The target is a peroxiredoxin from Saccharibacter, and the chain studied here may represent a single domain of the protein. The binder is a nanobody (VHH) of 112 residues, with positions numbered sequentially along each chain rather than by an antibody scheme.

Target sequence: MSVLMYDVGITLSDCSWERHHHAFTLACSFLALNRSVLIFAGGRSVLTLSEKMEGLDGALSDDLLKARQIPSLRELRDAIISLGGAFMACETGMKMAGLSSDDLMAGIRVRGMVSFLTEVGSHPIMTL

Starting nanobody: EVQLVESGGGLVQAGGSLRLSCVASGIISSFFFHAWYRQPPGNERDWVATIFLGASKFADSVKGRFTVSRDNAKNTLYLQMNSLEPEDTATYYCWDFSNQIWGQGTLVTVSS

In silico complex, binder last:
Amino acid sequence: MSVLMYDVGITLSDCSWERHHHAFTLACSFLALNRSVLIFAGGRSVLTLSEKMEGLDGALSDDLLKARQIPSLRELRDAIISLGGAFMACETGMKMAGLSSDDLMAGIRVRGMVSFLTEVGSHPIMTL
Amino acid sequence: EVQLVESGGGLVQAGGSLRLSCVASGIISSFFFHAWYRQPPGNERDWVATIFLGASKFADSVKGRFTVSRDNAKNTLYLQMNSLEPEDTATYYCWDFSNQIWGQGTLVTVSS
């Protein structure tokens, strides 16, 4: 059995829009440098992995982001996936946020922290 | 209003090469978030490649044969297709993630 190993792990545990915007930008930048990234959405961070992507604190409007040529959080999330990055939704975080698997975008695995640590191995992990 | 126009499609023999262009009119974000998709005759639209901030990723079926590049001054995205196979026959579409728009497509036919 091959073991997937990501070059860097990123964990998040809140529903701050701005923190996620920064973290997802960081993930895209790793991918631009050909470094694989796995993001573990803990706590209410799982809201960023839902289809609706609602309930985030301090979100800037899509109109403002477009006017200022800033990528939306959804664009950053989509770019991470399209460029080969990955997300895990924390099982406990799903319960905290009141989400079911049906609320998540397609293909998101619901796992615990041990799964995340296993897939990053000995590579760096950043908590934002 | 932003519009995408693909061009460069045509008939090519297997083993040949073709370069597709996607020209954007209107304001395009500086991070240039785009993808190429293709729709083979009678089939669903399949992902081919994504470009964001200088990073790119390709579908397994085209890895090593297709490359992407861009010319920011011309607001143009390129798809270079080498070693073409009949299975590459499709209408190729450019997708802009920022504005969530498709181009009208350009037909590529690869004959044996």

The site on the target comprises the helical residues T25, C28, A32, E75, L76, D78, A79 and I81 to L83, together with the loop residues Q69 to P71 and G84. All structures and outcomes described here are computed, and none has been tested by experiment. Each trial is compared with the parent sequence, meaning the best design up to that point.

## Trial 1: Position 98

The first mutation is S to N at position 98, in the nanobody's CDR3. The starting design has no reliable placement on the target, so the serine has no identifiable partner. Predicted binding is reduced. The variant is just as uncertainly placed, leaving no contacts to explain the result.

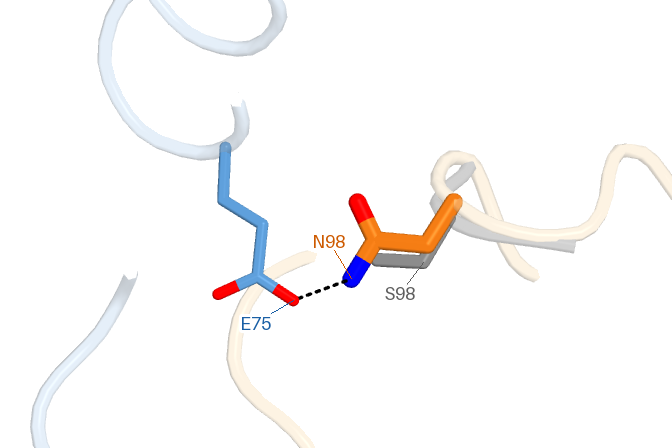
S to N at position 98 is shown near target E75, with the old side chain in gray, the new one in orange and target residues in blue. Each close-up shows one of several predicted models, with close polar atoms joined by dashes; the description keeps to bonds found in a majority of the models.

## Trial 2: Position 52

In CDR2, F to R at position 52 exchanges an aromatic ring, whose contacts are undetermined, for a flexible, charged side chain. Predicted affinity decreases. The complex remains unresolved, so the loss of hydrophobic surface is only a possible cause.

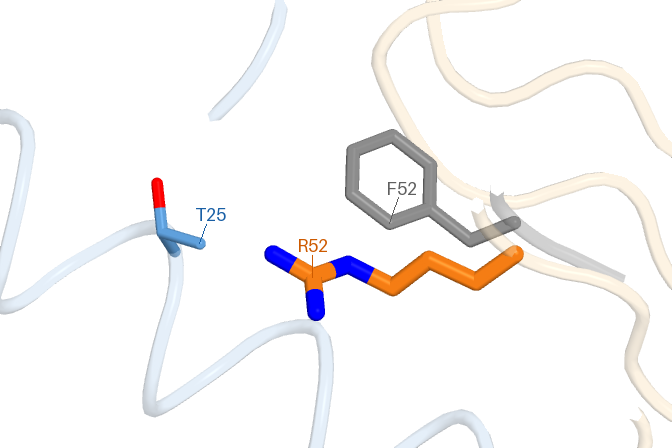
F to R at position 52 is shown near target T25.

## Trial 3: Positions 33 and 55

This trial pairs F to K at position 33, in CDR1, with A to V at position 55, in CDR2. Neither original residue can yet be assigned a contact. The pair is predicted to diminish binding. No dependable arrangement emerges, and the effects of the new charge and the added bulk cannot be separated.

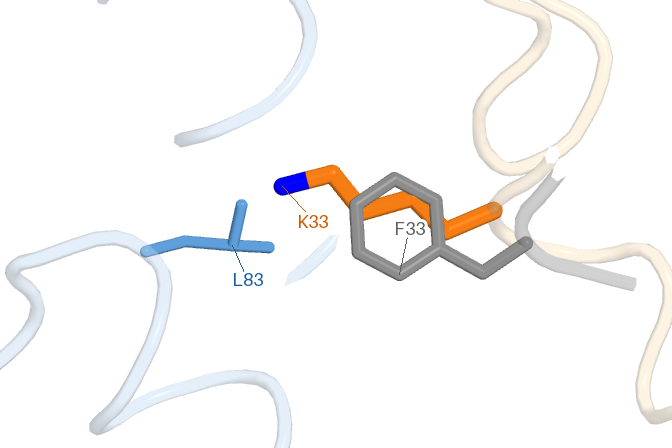
F to K at position 33 is shown near target L83.

## Trial 4: Position 98

The mutation S to D at position 98 puts a negative charge in place of the serine, which still has no defined partner. The result is a predicted loss. As with asparagine, the nanobody's position is too uncertain to support a structural explanation.

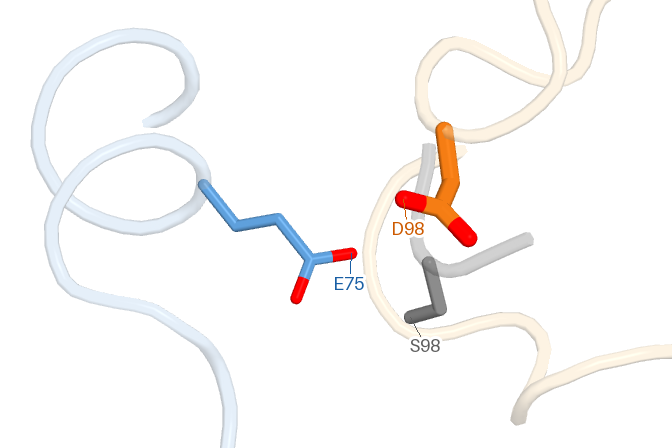
S to D at position 98 is shown near target E75.

## Trial 5: Position 28

In CDR1, I to V at position 28 shortens a branched side chain by one carbon. What the isoleucine touches, if anything, is unknown. The modelled interface improves, and this variant becomes the parent sequence.

The nanobody now settles into a defined position, although V28 itself makes no consistent contact with the target. The effect is presumably indirect, perhaps through the conformation of CDR1.

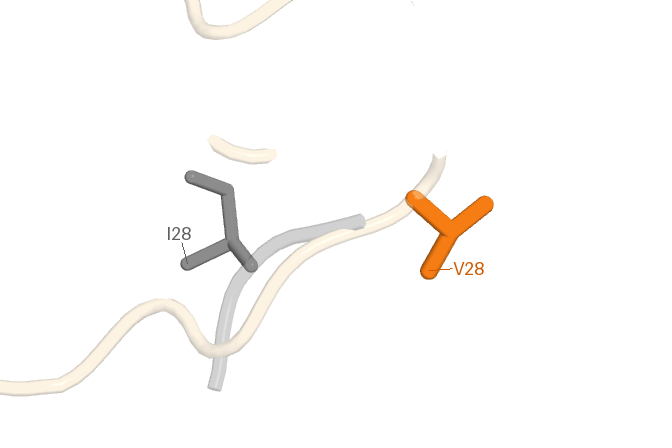
I to V at position 28 is shown, with no target residue close enough to be drawn.

## Trial 6: Positions 33 and 50

Two side chains are enlarged, by F to W at position 33 and T to F at position 50. In the parent sequence, F33 rests against target E75, D78 and A79, while T50 forms a hydrogen bond with target S82. Predicted affinity decreases sharply.

The variant can no longer be placed with confidence. Phenylalanine cannot replace the threonine hydroxyl, and either of the larger residues could crowd the target helix, but their individual effects are unknown.

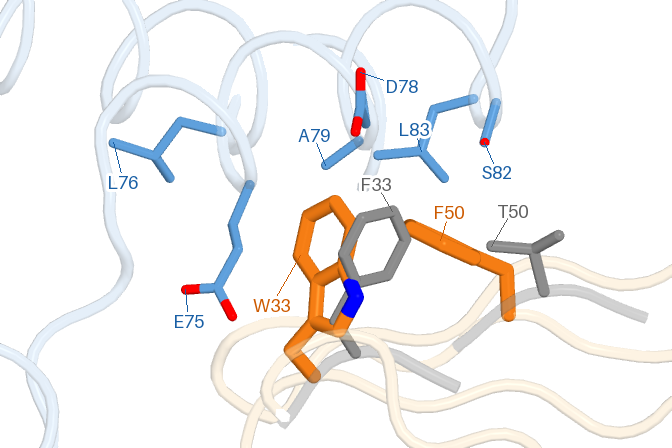
F to W at position 33 and T to F at position 50 are shown with target E75, D78, A79 and S82.

## Trial 7: Positions 54 and 57

Within CDR2, G to R at position 54 accompanies K to N at position 57. The glycine only grazes target A32, and the lysine lies against target L83. A large predicted loss follows, and the binding geometry becomes uncertain. Asparagine may be too short to cover the leucine, or arginine may be poorly accommodated near A32.

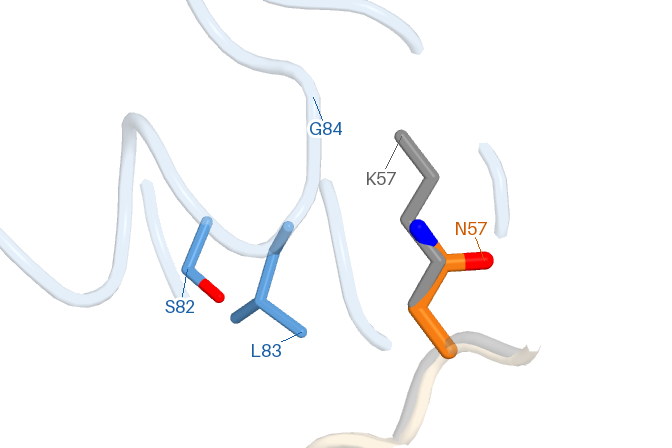
K to N at position 57 is shown with target S82, L83 and G84.

## Trial 8: Positions 32, 52 and 56

The mutations are F to M at position 32, F to L at position 52 and S to T at position 56. F32 contacts target I70 and P71, and S56 brushes target L83. F52 sits on a hydrophobic patch formed by target C28, P71, L76, A79 and L83. The modelled interface deteriorates severely.

No reliable complex remains. A leucine might cover the patch less well than the broad ring of F52, although the other two mutations could equally contribute.

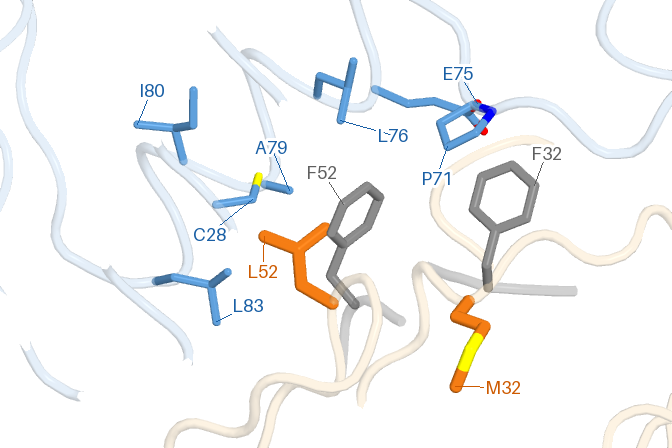
F to L at position 52 and F to M at position 32 are shown with target C28, P71, L76, A79 and L83.

## Trial 9: Position 56

Here S to N at position 56 is made alone, at a residue that has only a glancing contact with target L83. Predicted binding is greatly reduced, and the nanobody loses its defined placement. So marginal a contact does not explain so large an effect, which may instead involve the shape of CDR2.

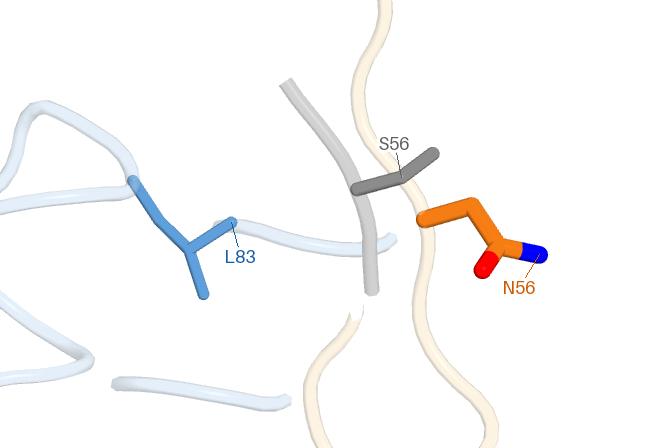
S to N at position 56 is shown beside target L83.

## Trial 10: Position 98

The mutation S to A at position 98 removes the hydroxyl of a serine that, in the parent sequence, is hydrogen bonded to target E75. Predicted affinity decreases, and the variant's orientation on the target is unclear.

Alanine, asparagine and aspartate have now each scored below serine in their respective backgrounds. A small hydroxyl donor probably suits the glutamate: alanine has no side-chain donor, asparagine differs in reach and aspartate brings a like charge.

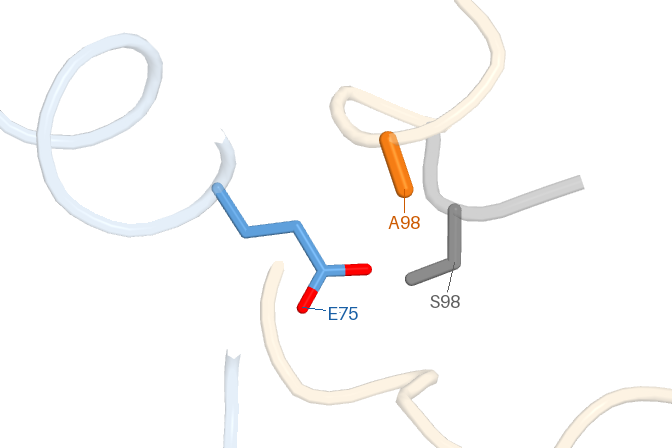
S to A at position 98 is shown beside target E75.

## Trial 11: Positions 54 and 57

This trial combines G to V at position 54 with K to R at position 57. G54 lies at the edge of target A32, and K57 rests on target L83. The result is a large predicted gain, and both mutations enter the parent sequence.

R57 forms a hydrogen bond to the backbone of target S82 and lies across L83 and G84. Nanobody T50 also fits more closely against S82, whereas V54 still only skims A32. Backbone carbonyls are often exposed at the end of a helix, where they are good partners for a guanidinium group. Arginine is therefore the likelier contributor, though it is not tested apart from the valine.

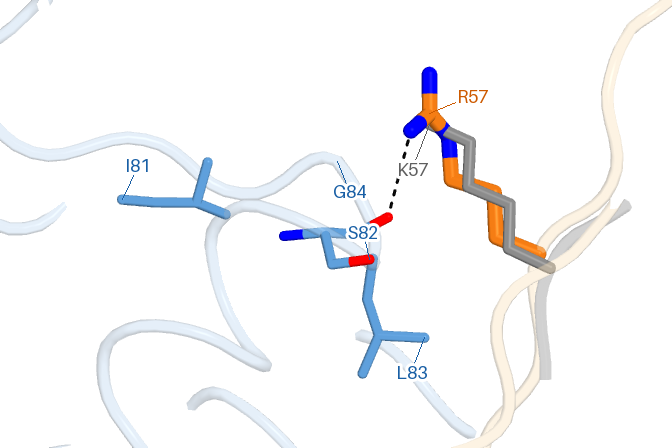
K to R at position 57 is shown with target I81, S82, L83 and G84.

## Trial 12: Positions 32, 53 and 100

Three loops are altered, by F to W at position 32, L to R at position 53 and Q to K at position 100. F32 lies against target I70, P71 and E75, L53 makes faint contact with target P71, and Q100 has no regular partner. Predicted binding is improved, and all three mutations are carried forward.

R53 now rests against P71, while neither W32 nor K100 holds a steady contact. Nearby, nanobody S30 gains a hydrogen bond to target Q69, and F31 extends onto Q69 and I70. CDR1 appears to shift so that the neighbours of position 32 engage the target loop, but no single mutation can be credited.

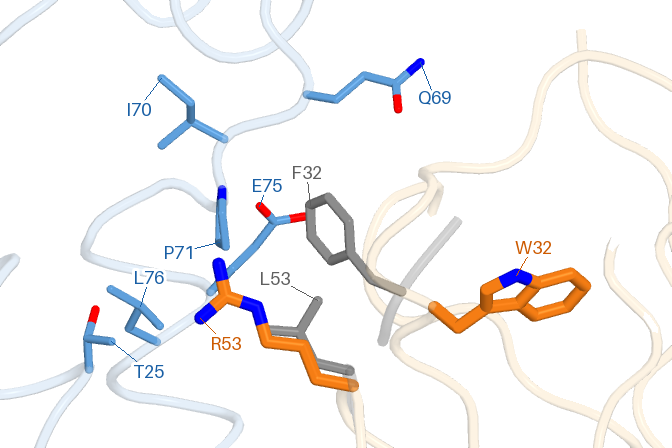
F to W at position 32 and L to R at position 53 are shown with target Q69, I70, P71 and E75.

## Trial 13: Positions 31, 52 and 56

The mutations are F to L at position 31, F to Y at position 52 and S to Y at position 56. F31 spans target Q69, I70, P71 and E75, F52 occupies the hydrophobic patch, and S56 just reaches target L83. The modelled interface deteriorates.

L31 retains only P71. Y52 keeps C28, A79 and L83 but loses P71 and L76, and Y56 remains marginal. In addition, F33 separates from target E75 and R53 from P71. The smaller leucine and the added hydroxyl at position 52 could each loosen the fit around this proline.

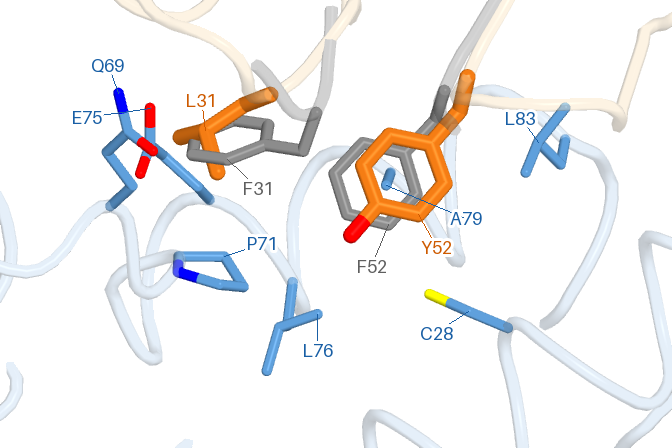
F to Y at position 52 and F to L at position 31 are shown with target C28, Q69, P71, L76 and L83.

## Trial 14: Positions 31 and 57

F to L at position 31 is now paired with R to K at position 57. The phenylalanine covers target Q69 to P71 and E75, while the arginine bonds to the S82 backbone and lies over L83 and G84. Predicted affinity falls steeply.

L31 has no lasting contact, and K57 stays against L83 and G84 without the hydrogen bond. Nanobody W32 moves onto Q69 and P71, but S30 loses its bond to Q69 and F52 leaves L83. Weakening both ends of the interface together may account for the size of the loss.

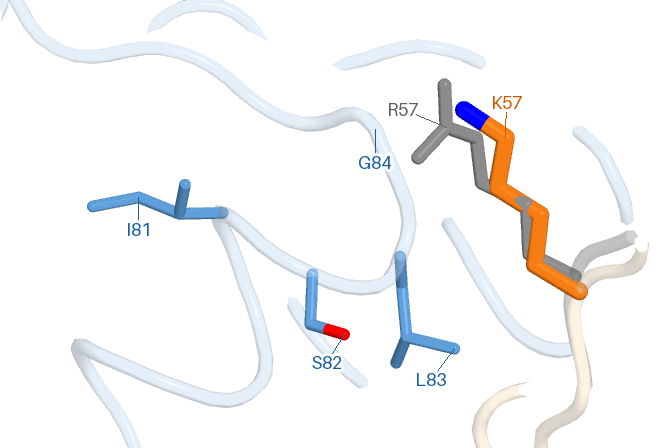
R to K at position 57 is shown with target I81, S82, L83 and G84.

## Trial 15: Positions 97 and 98

In CDR3, F to L at position 97 is combined with S to N at position 98. F97 lightly touches target S82, and S98 provides the hydrogen bond to target E75. The pair is predicted to diminish binding greatly, and no trustworthy complex is obtained. This agrees with the earlier preference for serine at position 98, although the leucine may add to the effect.

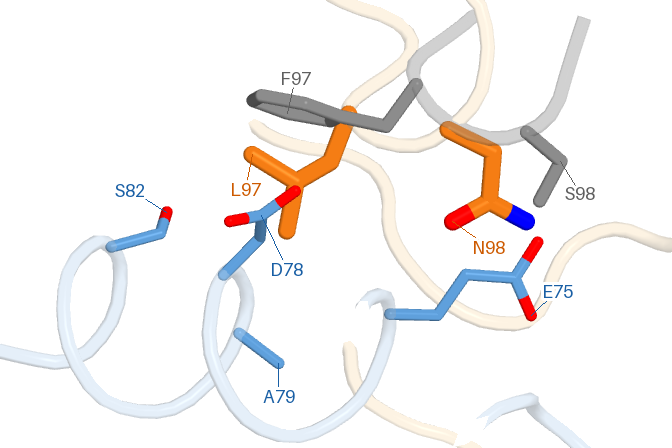
F to L at position 97 and S to N at position 98 are shown with target E75, D78, A79 and S82.

## Trial 16: Position 33

The single mutation F to L at position 33 replaces the ring that lies along target E75, D78 and A79. Predicted binding is reduced.

L33 reaches the same residues, but the rest of CDR1 rearranges. S30 loses its bond to target Q69, and F31 withdraws from Q69 and I70, while S29 meets target K66 and W32 meets Q69 and P71. The size and shape of phenylalanine may thus help to position the loop, which would also fit the predicted losses in variants containing lysine or tryptophan here.

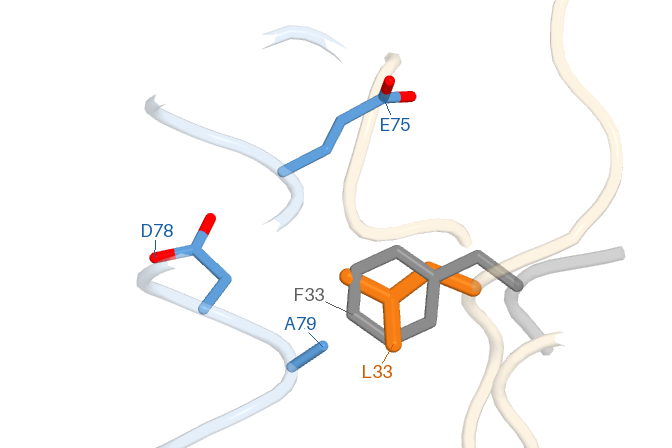
F to L at position 33 is shown with target E75, D78 and A79.

## Trial 17: Position 53

The mutation R to S at position 53 shortens the side chain that rests on target P71. The outcome is a predicted loss. S53 makes no consistent contact, and nanobody F31 loses its hold on target I70. Since the earlier leucine only grazed P71, arginine probably helps through its length, laying its aliphatic portion against the proline ring.

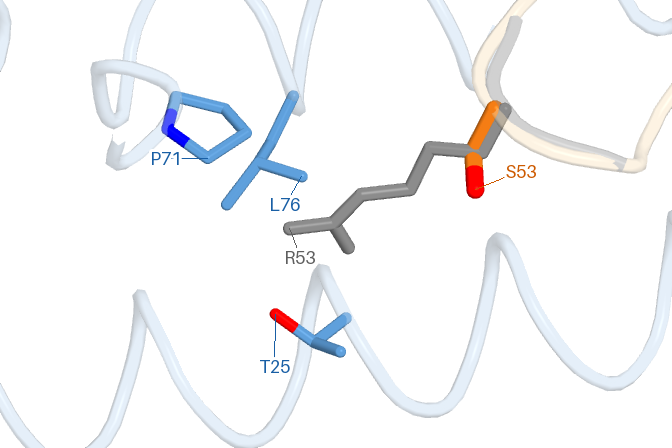
R to S at position 53 is shown with target T25, P71 and L76.

## Trial 18: Positions 31, 50 and 57

This trial combines F to L at position 31, T to A at position 50 and R to K at position 57. F31 covers target Q69 to P71 and E75. T50 and R57 both form hydrogen bonds with target S82, and R57 also overlies L83 and G84. The modelled interface deteriorates markedly.

L31 again disengages, and S30 loses its bond to Q69. A50 still touches S82, now joined by F33, and K57 remains on L83 and G84, but neither new residue forms a hydrogen bond. Nonpolar contact appears not to compensate. Because the mutations at positions 31 and 57 already give a large predicted loss without the alanine, its own cost is unknown.

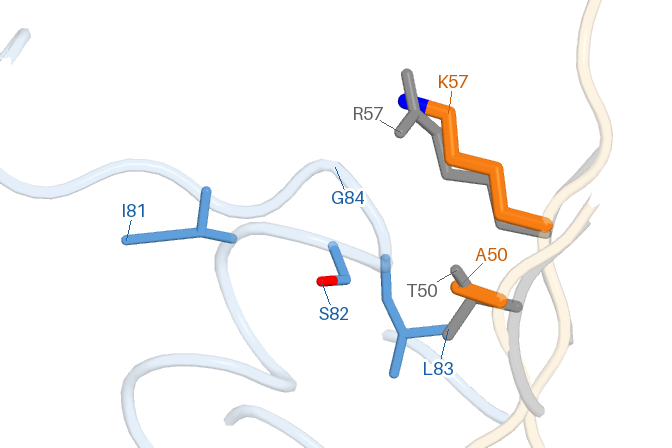
R to K at position 57 and T to A at position 50 are shown with target I81, S82, L83 and G84.

## The resulting design and its interface

The best design overall is that of trial 12, which carries V28, W32, R53, V54, R57 and K100. It has a confidently modelled interface and a large predicted gain over the starting nanobody.

Final nanobody: EVQLVESGGGLVQAGGSLRLSCVASGIVSSFWFHAWYRQPPGNERDWVATIFRVASRFADSVKGRFTVSRDNAKNTLYLQMNSLEPEDTATYYCWDFSNKIWGQGTLVTVSS

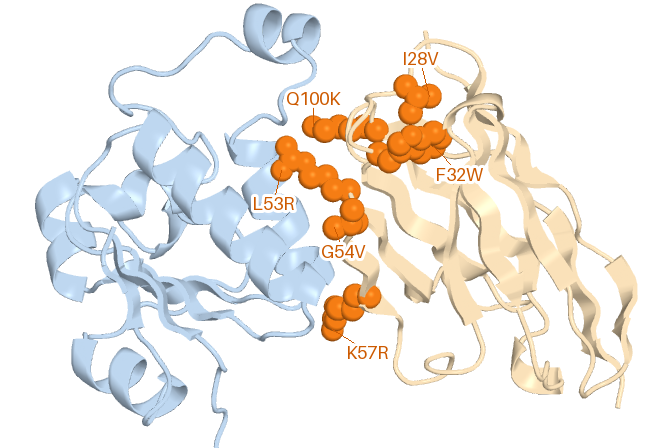
The final complex is shown with the target in pale blue, the binder in pale orange and the side chains that differ from the start as orange spheres.

The predictions favor an interface built around three phenylalanines of the binder. F52 covers the hydrophobic patch of target C28, P71, L76, A79 and L83, F33 lies along the helix at E75, D78 and A79, and F31 spans the Q69 to P71 loop. A long side chain at binder position 53 adds contact with P71, and the small A55 fits against target A32 and L83.

Around this core, the predictions favor well-placed hydrogen bonding groups: binder S30 for target Q69, S98 for E75, T50 for S82 and R57 for the S82 backbone. Valine is preferred to isoleucine at position 28 despite making no steady contact.

Changes to avoid, on the same computed evidence, include leucine at position 33, serine at 53, asparagine at 56 and alanine, asparagine or aspartate at 98, each of which is unfavorable alone, as is arginine at 52 in the starting design. Replacing F31, T50 or R57 also appears unfavorable, although these positions are tested only in combination with others.